User: The target is the biopolymer transport protein ExbD/TolR from Bacteroidales.

Target sequence: MLLPQGKQQTSAKPLTRVIIDKDLNFYAGFGNEKEQPLQLAELTTFLQACADKEPEMYVALYADESVPYREIVRILNIANENHFKMVLATRPPEEK

Starting binder sequence: SLEFELVIFTDANGNPREVYRARDPDSGNEYWGQWFDEGDEYVFALLVYKAAEDRFALPLFRYPKQ

Co-folded model of the target and the binder:
């Protein structure tokens, strides 16, 4: 895919990141901060604090390909309910 | 050159989330692109994993609607 030339391009705002590893551990970080371990129950509070600092933030969700689809949908629901703009960095699992 | 694939997720409301994904085998960088409707503009958010730095970046490409 090629992006059109001549369009406005801006640098990313501080990037908020949520990471789910193959063992279903969660990590999150804001801007240049290193990602730190986080429980799912803490995620909404963490992301809301980030949004308070940067209301136009985008949130990167990086999930290992082995993470069950239901866990991805759970995080998408949190983003939708709280109006977080979430960019997904994963692939859906193959159905078997 | 990069070859993007389209990956589709279905959210809890049944709506598709279209993600354009690519990997550069030379650098190891990975790319995930998604469109957002920001009201007065369309934004293509291109999430980049920079393998050499082990860091993410999110360049935004903005397109006015009129």
């Amino acid at each position: 895919m090629l992006l059109p030339q001549g369009k406005q391009q801006t640098s990313a705002k501080p990037l908020t990141r949520v990471i789910i590893d193959k063992d279903l551990n969660f990590y999150a970080g804001f801007g240049n901060e290193k990602e730190q371990p986080l429980q799912l129950a803490e995620l909404t509070t963490f992301l809301q604090a980030c949004a308070d600092k940067e209301p136009e933030m985008y949130v990167a969700l990086y999930a290992d390909e082995s993470v069950p689809y239901r866990e991805i949908v759970r995080i998408l629901n949190i983003a939708n309910e709280n109006h977080f703009k979430m960019v997904l960095a994963t692939r859906p699992p193959e159905e078997k | 050159s990069l070859e993007f694939e389209l990956v589709i997720f279905t959210d809890a409301n049944g709506n598709p989330r279209e993600v354009y994904r690519a990997r550069d085998p030379d650098s190891g960088n990975e790319y995930w692109g998604q469109w957002f409707d920001e009201g007065d503009e369309y934004v293509f958010a291109l999430l980049v994993y920079k393998a050499a730095e082990d860091r993410f970046a999110l360049p935004l490409f903005r397109y006015p609607k009129q």

Advisor: All structures and outcomes here come from computed predictions, not from measurements of binding.

User: How does the binder fare with D11E and F56A?

Advisor: It is predicted to bind far worse, and no reliable pose emerges. D11 only grazes target V73 and N80, whereas F56 rests against target R17 and Y62. Losing that ring is the likelier cause, though the mutations are not tested separately.

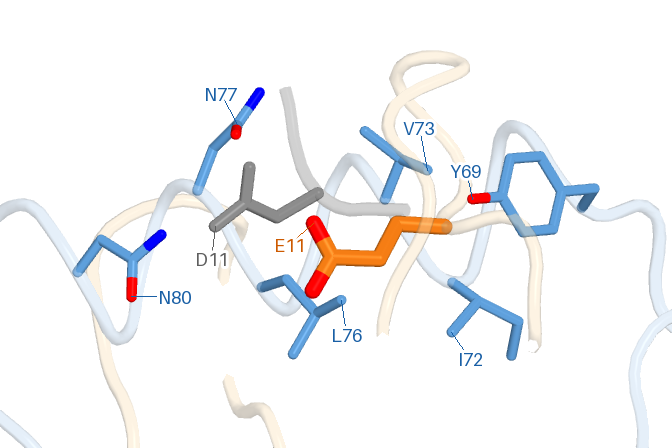
D11E is overlaid on the baseline pose near target V73 and N80, with the old side chain gray, the new one orange and target residues blue. Dashes in these pictures mark polar contacts in a single prediction; a bond that most other predictions lack is treated as absent in the text.

User: What about Q34V, F44Y and L60T?

Advisor: This candidate comes out far behind in the prediction, with its placement uncertain. Binder Q34 hydrogen-bonds to the backbone of target M86 and L88, which a valine side chain cannot do. Altering F44, against target M1, and L60, against target Y58, may also contribute.

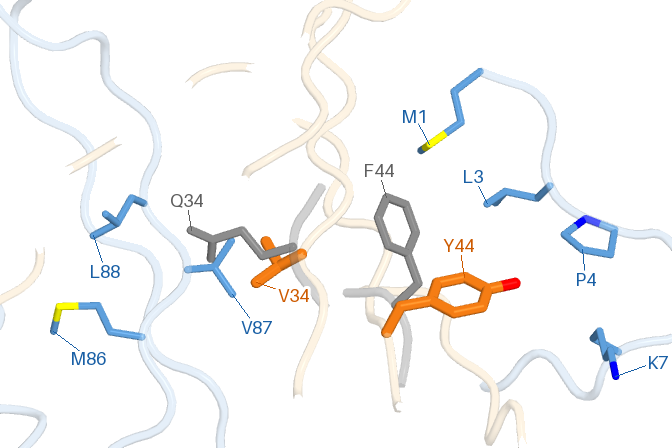
Q34V and F44Y are overlaid on the baseline pose with target M1, M86, V87 and L88.

User: And W32T with Q34I?

Advisor: The pair is predicted to destabilize the complex greatly, leaving no dependable pose. W32 covers target Y62, L88 and A89. Threonine probably cannot span that surface, and isoleucine lacks the hydrogen-bonding amide of Q34.

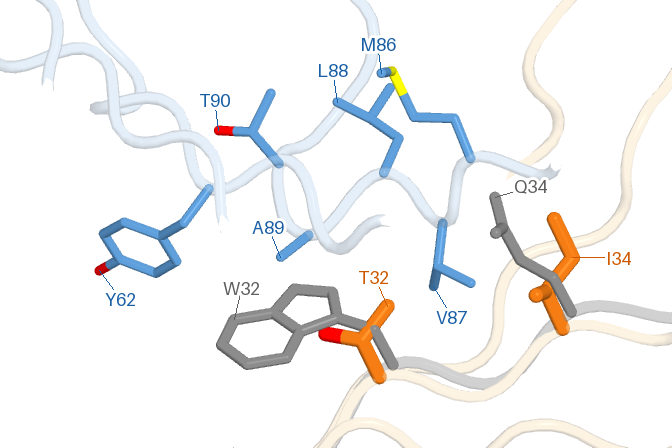
W32T and Q34I appear with target Y62 and M86 through T90.

User: What do I8L and F56R do?

Advisor: They are predicted to diminish binding sharply, and the binder finds no clear position. I8 has no steady target contact, so suspicion falls on F56R, which would bring a positive charge near target R17.

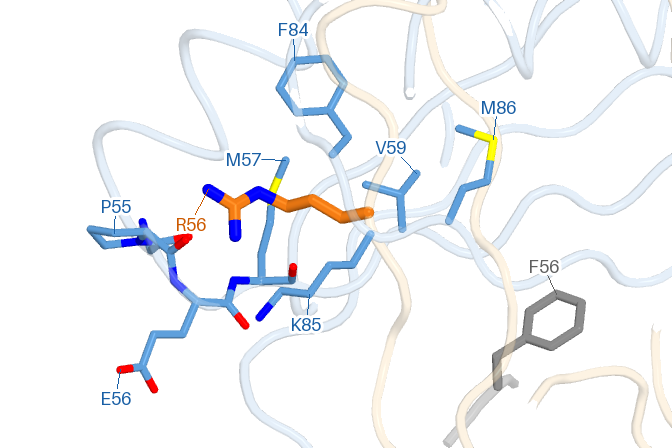
F56R is overlaid on the baseline pose, with target E54, P55, E56 and K85 among the residues drawn.

User: Suppose the mutations are W32F and Q34W.

Advisor: The binder is predicted to bind much worse, with no trustworthy pose. The ring beside target Y62 shrinks, while a bulky indole replaces the glutamine reaching the target backbone. Crowding and lost hydrogen bonds are plausible reasons.

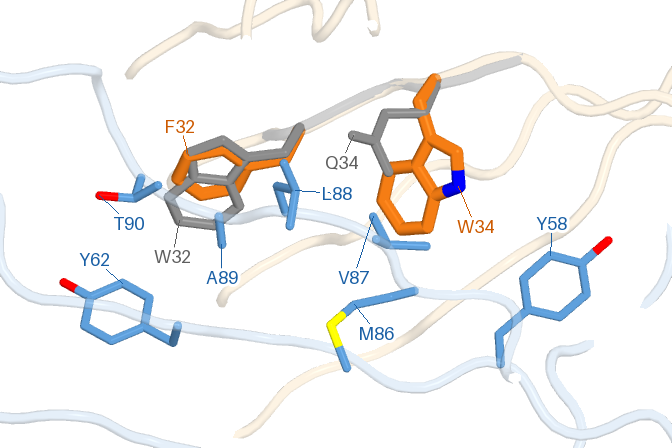
W32F and Q34W are overlaid on the baseline pose beside target Y62, V87 and L88.

User: How about A12S and F36M?

Advisor: These come out far behind in the prediction, without a settled pose. Binder A12 just brushes target V73 and N77, but F36 nestles among target Y58, K85, M86 and V87. Flexible methionine may fill that site less well than a flat ring.

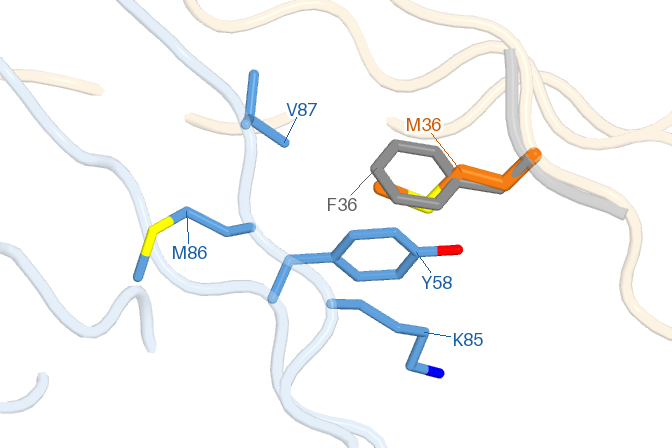
F36M is overlaid on the baseline pose among target Y58, K85, M86 and V87.

User: What is the effect of F56I and A57K?

Advisor: Together they are predicted to diminish binding heavily, and no pose is reliable. Isoleucine stays hydrophobic but lacks the flat face that F56 offers target R17 and Y62. A57 lightly touches target L15, where a long, charged lysine may also fit poorly.

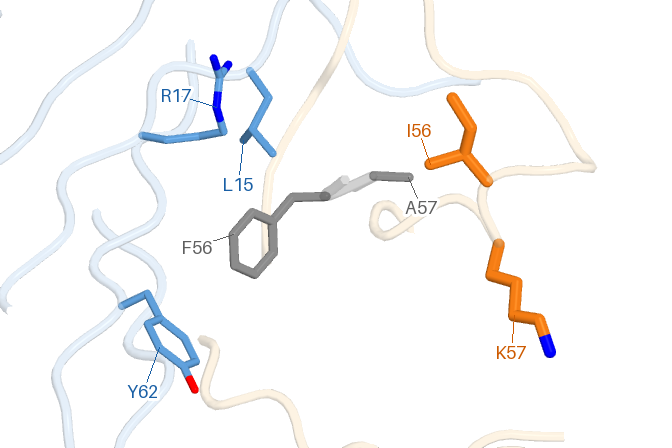
F56I and A57K are overlaid on the baseline pose near target L15, R17 and Y62.

User: What happens with F4V and E38Y?

Advisor: They are predicted to destabilize the complex severely, and its arrangement becomes uncertain. In a binder loop, E38 forms a salt bridge with target K85 and a hydrogen bond with target Y58. Removing its charge may be costly, as may shrinking F4 against target M1. The starting design is still the baseline.

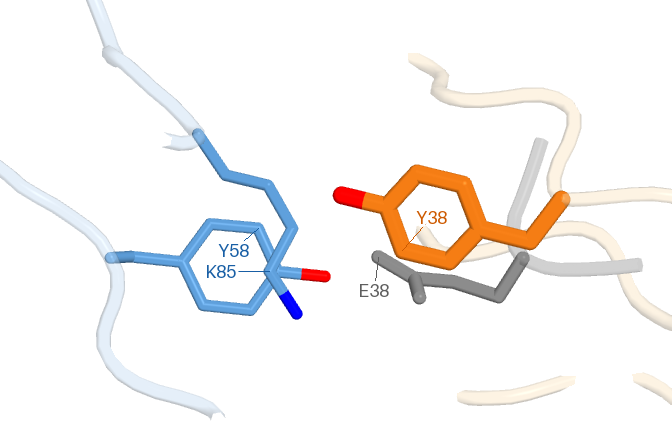
E38Y is overlaid on the baseline pose beside target Y58 and K85.

User: How do E18P and P59Y fare?

Advisor: This candidate comes out ahead in the prediction and becomes the baseline, carrying both mutations forward. Binder position 18 has no steady target contact before or after. P59 skims target Q9, T10 and A12, and the tyrosine only skims T10 and S11, so the contacts do not explain the gain.

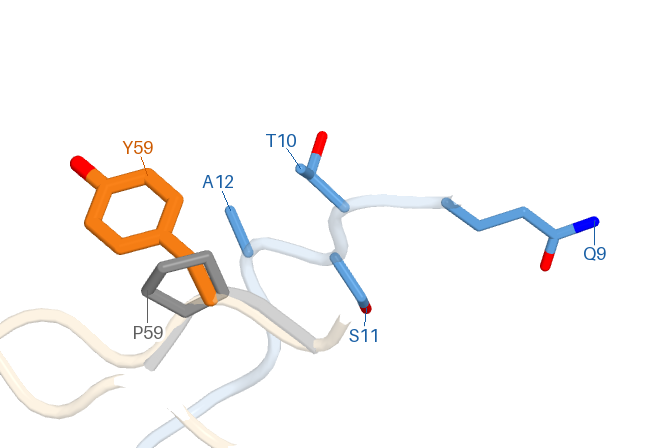
P59Y appears alongside target Q9, T10, S11 and A12.

User: What about F36R, F44L and R62L on that baseline?

Advisor: The result is predicted to bind far worse, with no definite placement. F36R puts a positive charge where a ring lay against target Y58, K85 and V87, possibly repelling the lysine. F44L may also loosen packing with target M1 and L3, while binder R62 has only marginal contact to lose.

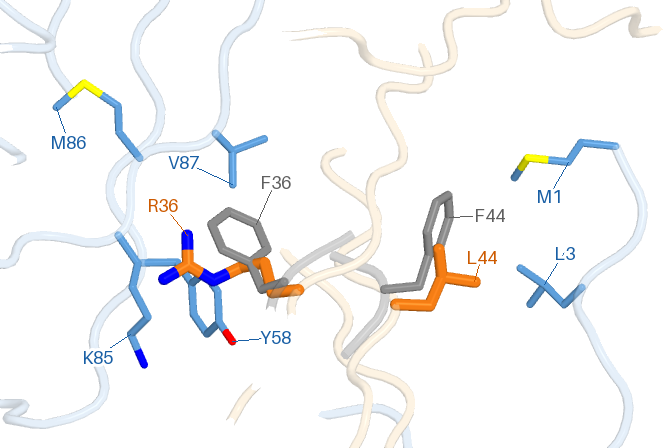
F36R and F44L are overlaid on the baseline pose with target M1, L3, Y58, K85 and V87.

User: And F9M, V43Y and F61H?

Advisor: They come out far behind in the prediction, and the pose is unresolved. F9, on the binder's first strand, sits against target Y69, L88 and T90, and F61 meets target L3. Both replacements may weaken hydrophobic packing, and V43Y adds bulk near target Y58, so no single cause stands out.

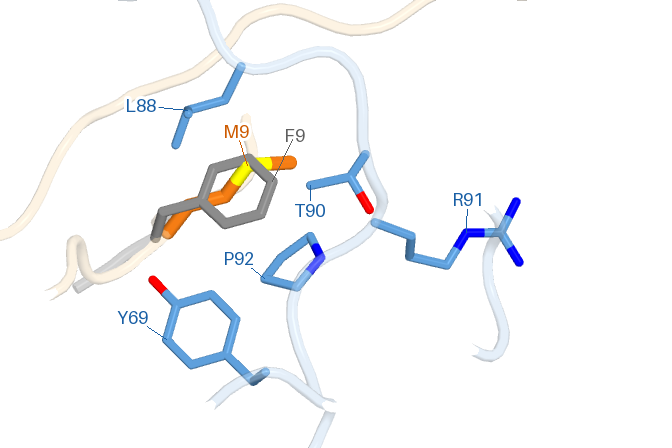
F9M is overlaid on the baseline pose near target Y69, L88 and T90.

User: What do W32S and E38I do?

Advisor: These mutations are predicted to diminish binding greatly, leaving the binder's position in doubt. Serine is probably too small to replace tryptophan over target Y62, L88 and A89. Isoleucine removes a like charge near target E56, but also gives up the salt bridge to target K85 and the hydrogen bond to target Y58.

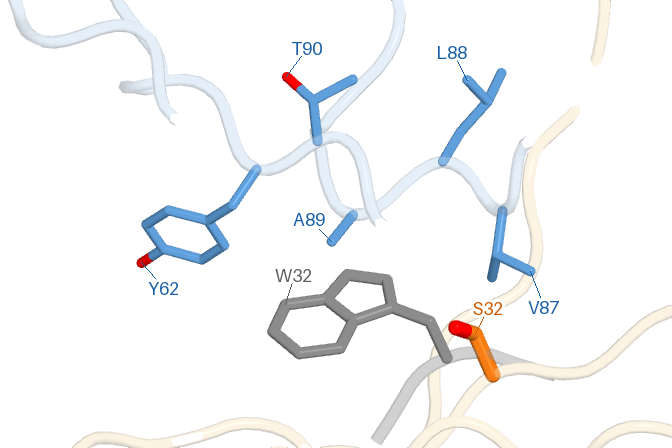
W32S is overlaid on the baseline pose beside target Y62, L88 and A89.

User: Suppose the candidate has L2W, Y20L and L58Y.

Advisor: It is predicted to bind much worse and has no convincing pose. Binder L58 tucks against target L15 and Y58, where a larger ring with a hydroxyl may not fit. The other two mutations alter residues near target M1 and could share the blame.

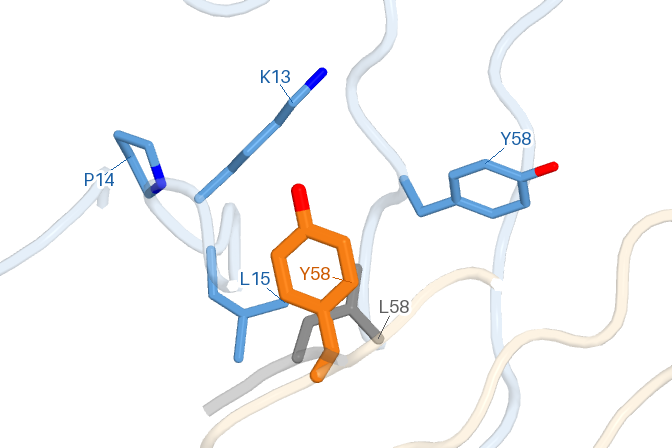
Binder mutation L58Y appears with target K13, P14, L15 and Y58.

User: How about A12P and F56Y?

Advisor: The pair comes out behind in the prediction. Proline extends the binder loop's packing from target N77 to V73 and L76 as well. Tyrosine keeps the contact with target Y62 but loses target R17, and binder W32 slips off Y62. Those losses may outweigh the proline's packing and new contacts with target Q8 through T10.

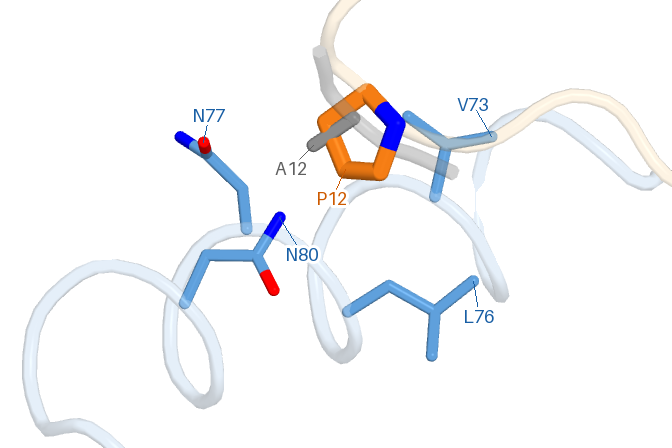
A12P appears beside target V73, L76, N77 and N80.

User: What happens with D11I, L47K and L60F?

Advisor: They are predicted to destabilize the complex severely, with no clear arrangement. L47 lies on target A60 and V87, a nonpolar patch where burying lysine would probably be costly. L60F adds bulk against target Y58 and might disturb the backbone hydrogen bond to target T10. Binder D11 makes only glancing contact.

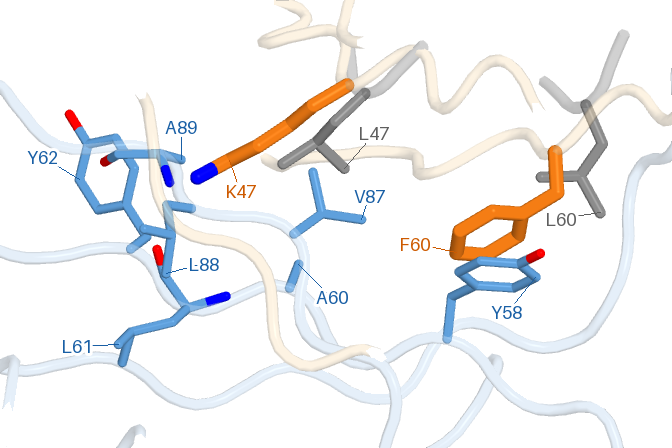
L60F and L47K are overlaid on the baseline pose with target Y58, A60 and V87.

User: And Q34T with Y63F?

Advisor: This candidate is predicted to bind worse, so the baseline stands. Threonine still touches target V87 but loses glutamine's hydrogen bond to the backbone of target L88. Y63F preserves packing with target P4 and G6, making Q34T the likelier cause, although contacts with target M1, L3 and Y58 also drop away elsewhere.

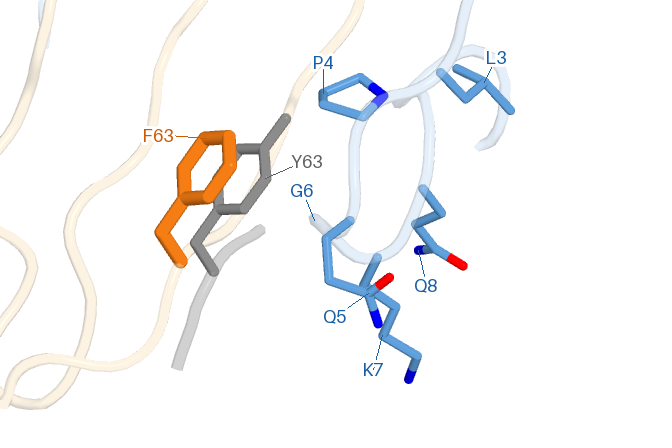
Y63F appears alongside target L3 through Q8.

User: What is the effect of R23V, A45V and R55W?

Advisor: They are predicted to boost binding, and all three enter the baseline. V45 keeps alanine's contact with target Y58 and also reaches target V87. W55 lies against target R17 and N32, where arginine had no steady contact, while binder position 23 stays out of contact. Binder E30 gains a hydrogen bond to target Y62 as W32 shifts from that residue to target T90. Added packing plausibly helps, but no mutation is isolated.

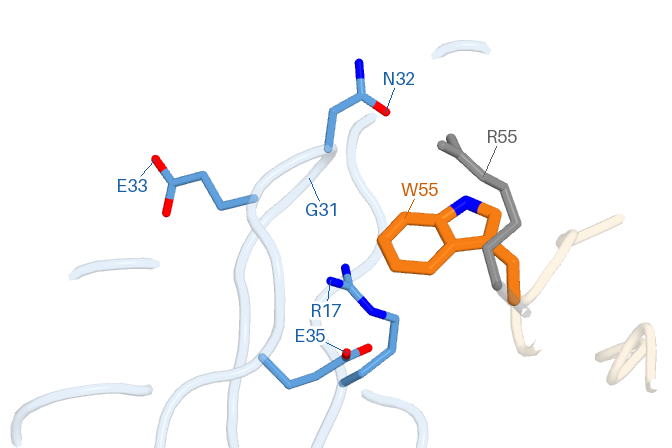
R55W appears with target R17, G31, N32, E33 and E35.

User: How do A12P and F56Y fare on this baseline?

Advisor: Here they come out far behind in the prediction. Proline again meets target V73, L76 and N77, and tyrosine again loses target R17. Binder E30 also loses its hydrogen bond to target Y62 as W32 moves back there, which may explain the larger setback.

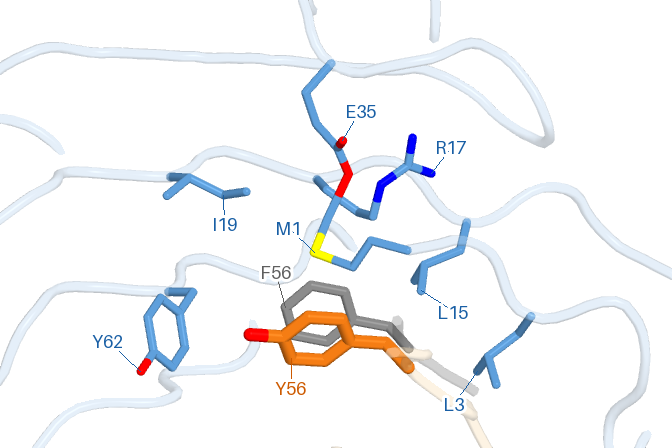
F56Y appears with target L15, R17, I19 and Y62.

User: What about V19I and A57D?

Advisor: These are predicted to stabilize the complex, and both are kept. Binder I19 rests on target L88 as valine did, and binder position 57 has no steady contact either way. Binder F9 gains packing with I72, V73 and L76 on the target helix, so the benefit may be indirect.

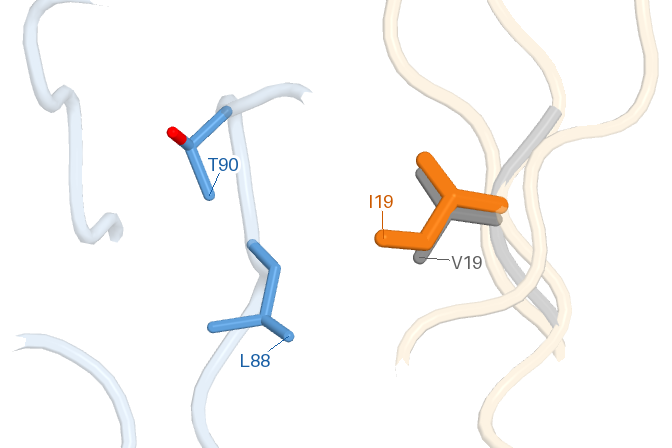
Binder mutation V19I appears beside target L88 and T90.

User: Which design is best overall, and what does this target want from a binder?

Advisor: The best carries E18P, V19I, R23V, A45V, R55W, A57D and P59Y. It is predicted to bind far better than the start, with a confidently modelled interface.

Final binder sequence: SLEFELVIFTDANGNPRPIYRAVDPDSGNEYWGQWFDEGDEYVFVLLVYKAAEDWFDLYLFRYPKQ

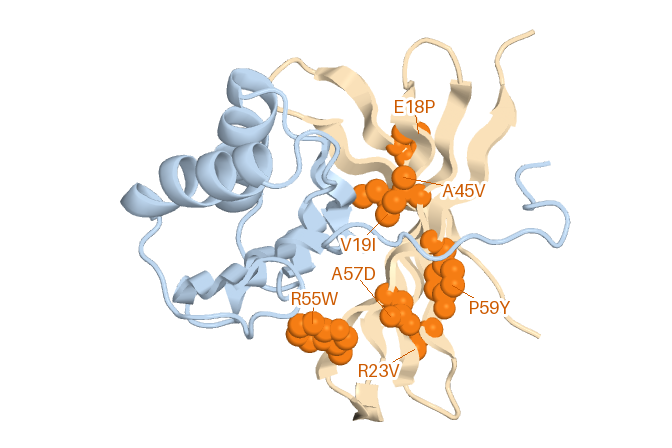
The whole final complex has the target in pale blue and the binder in pale orange, with side chains that differ from the start as orange spheres.

The predictions favor binder strands that lay hydrophobic side chains across the target's strands and helix. Aromatic rings carry much of the interface: F9 on target Y69 and its helix, W32 by target A89, F36 by target Y58 and K85, and W55 and F56 against target R17. Aliphatic residues at binder positions 19, 45, 47, 58 and 60 fill in around target L15, Y58, A60, V87 and L88. The favored polar anchors are Q34, reaching the backbone of target L88, E38, pairing with target K85, and E30, bonding to target Y62.

Candidates fare worse in the predictions when they shrink W32, replace Q34 or E38, put positive charge at binder position 36 or 47, or exchange F56, even for tyrosine. Every candidate combines mutations, so these preferences for individual positions remain inferences.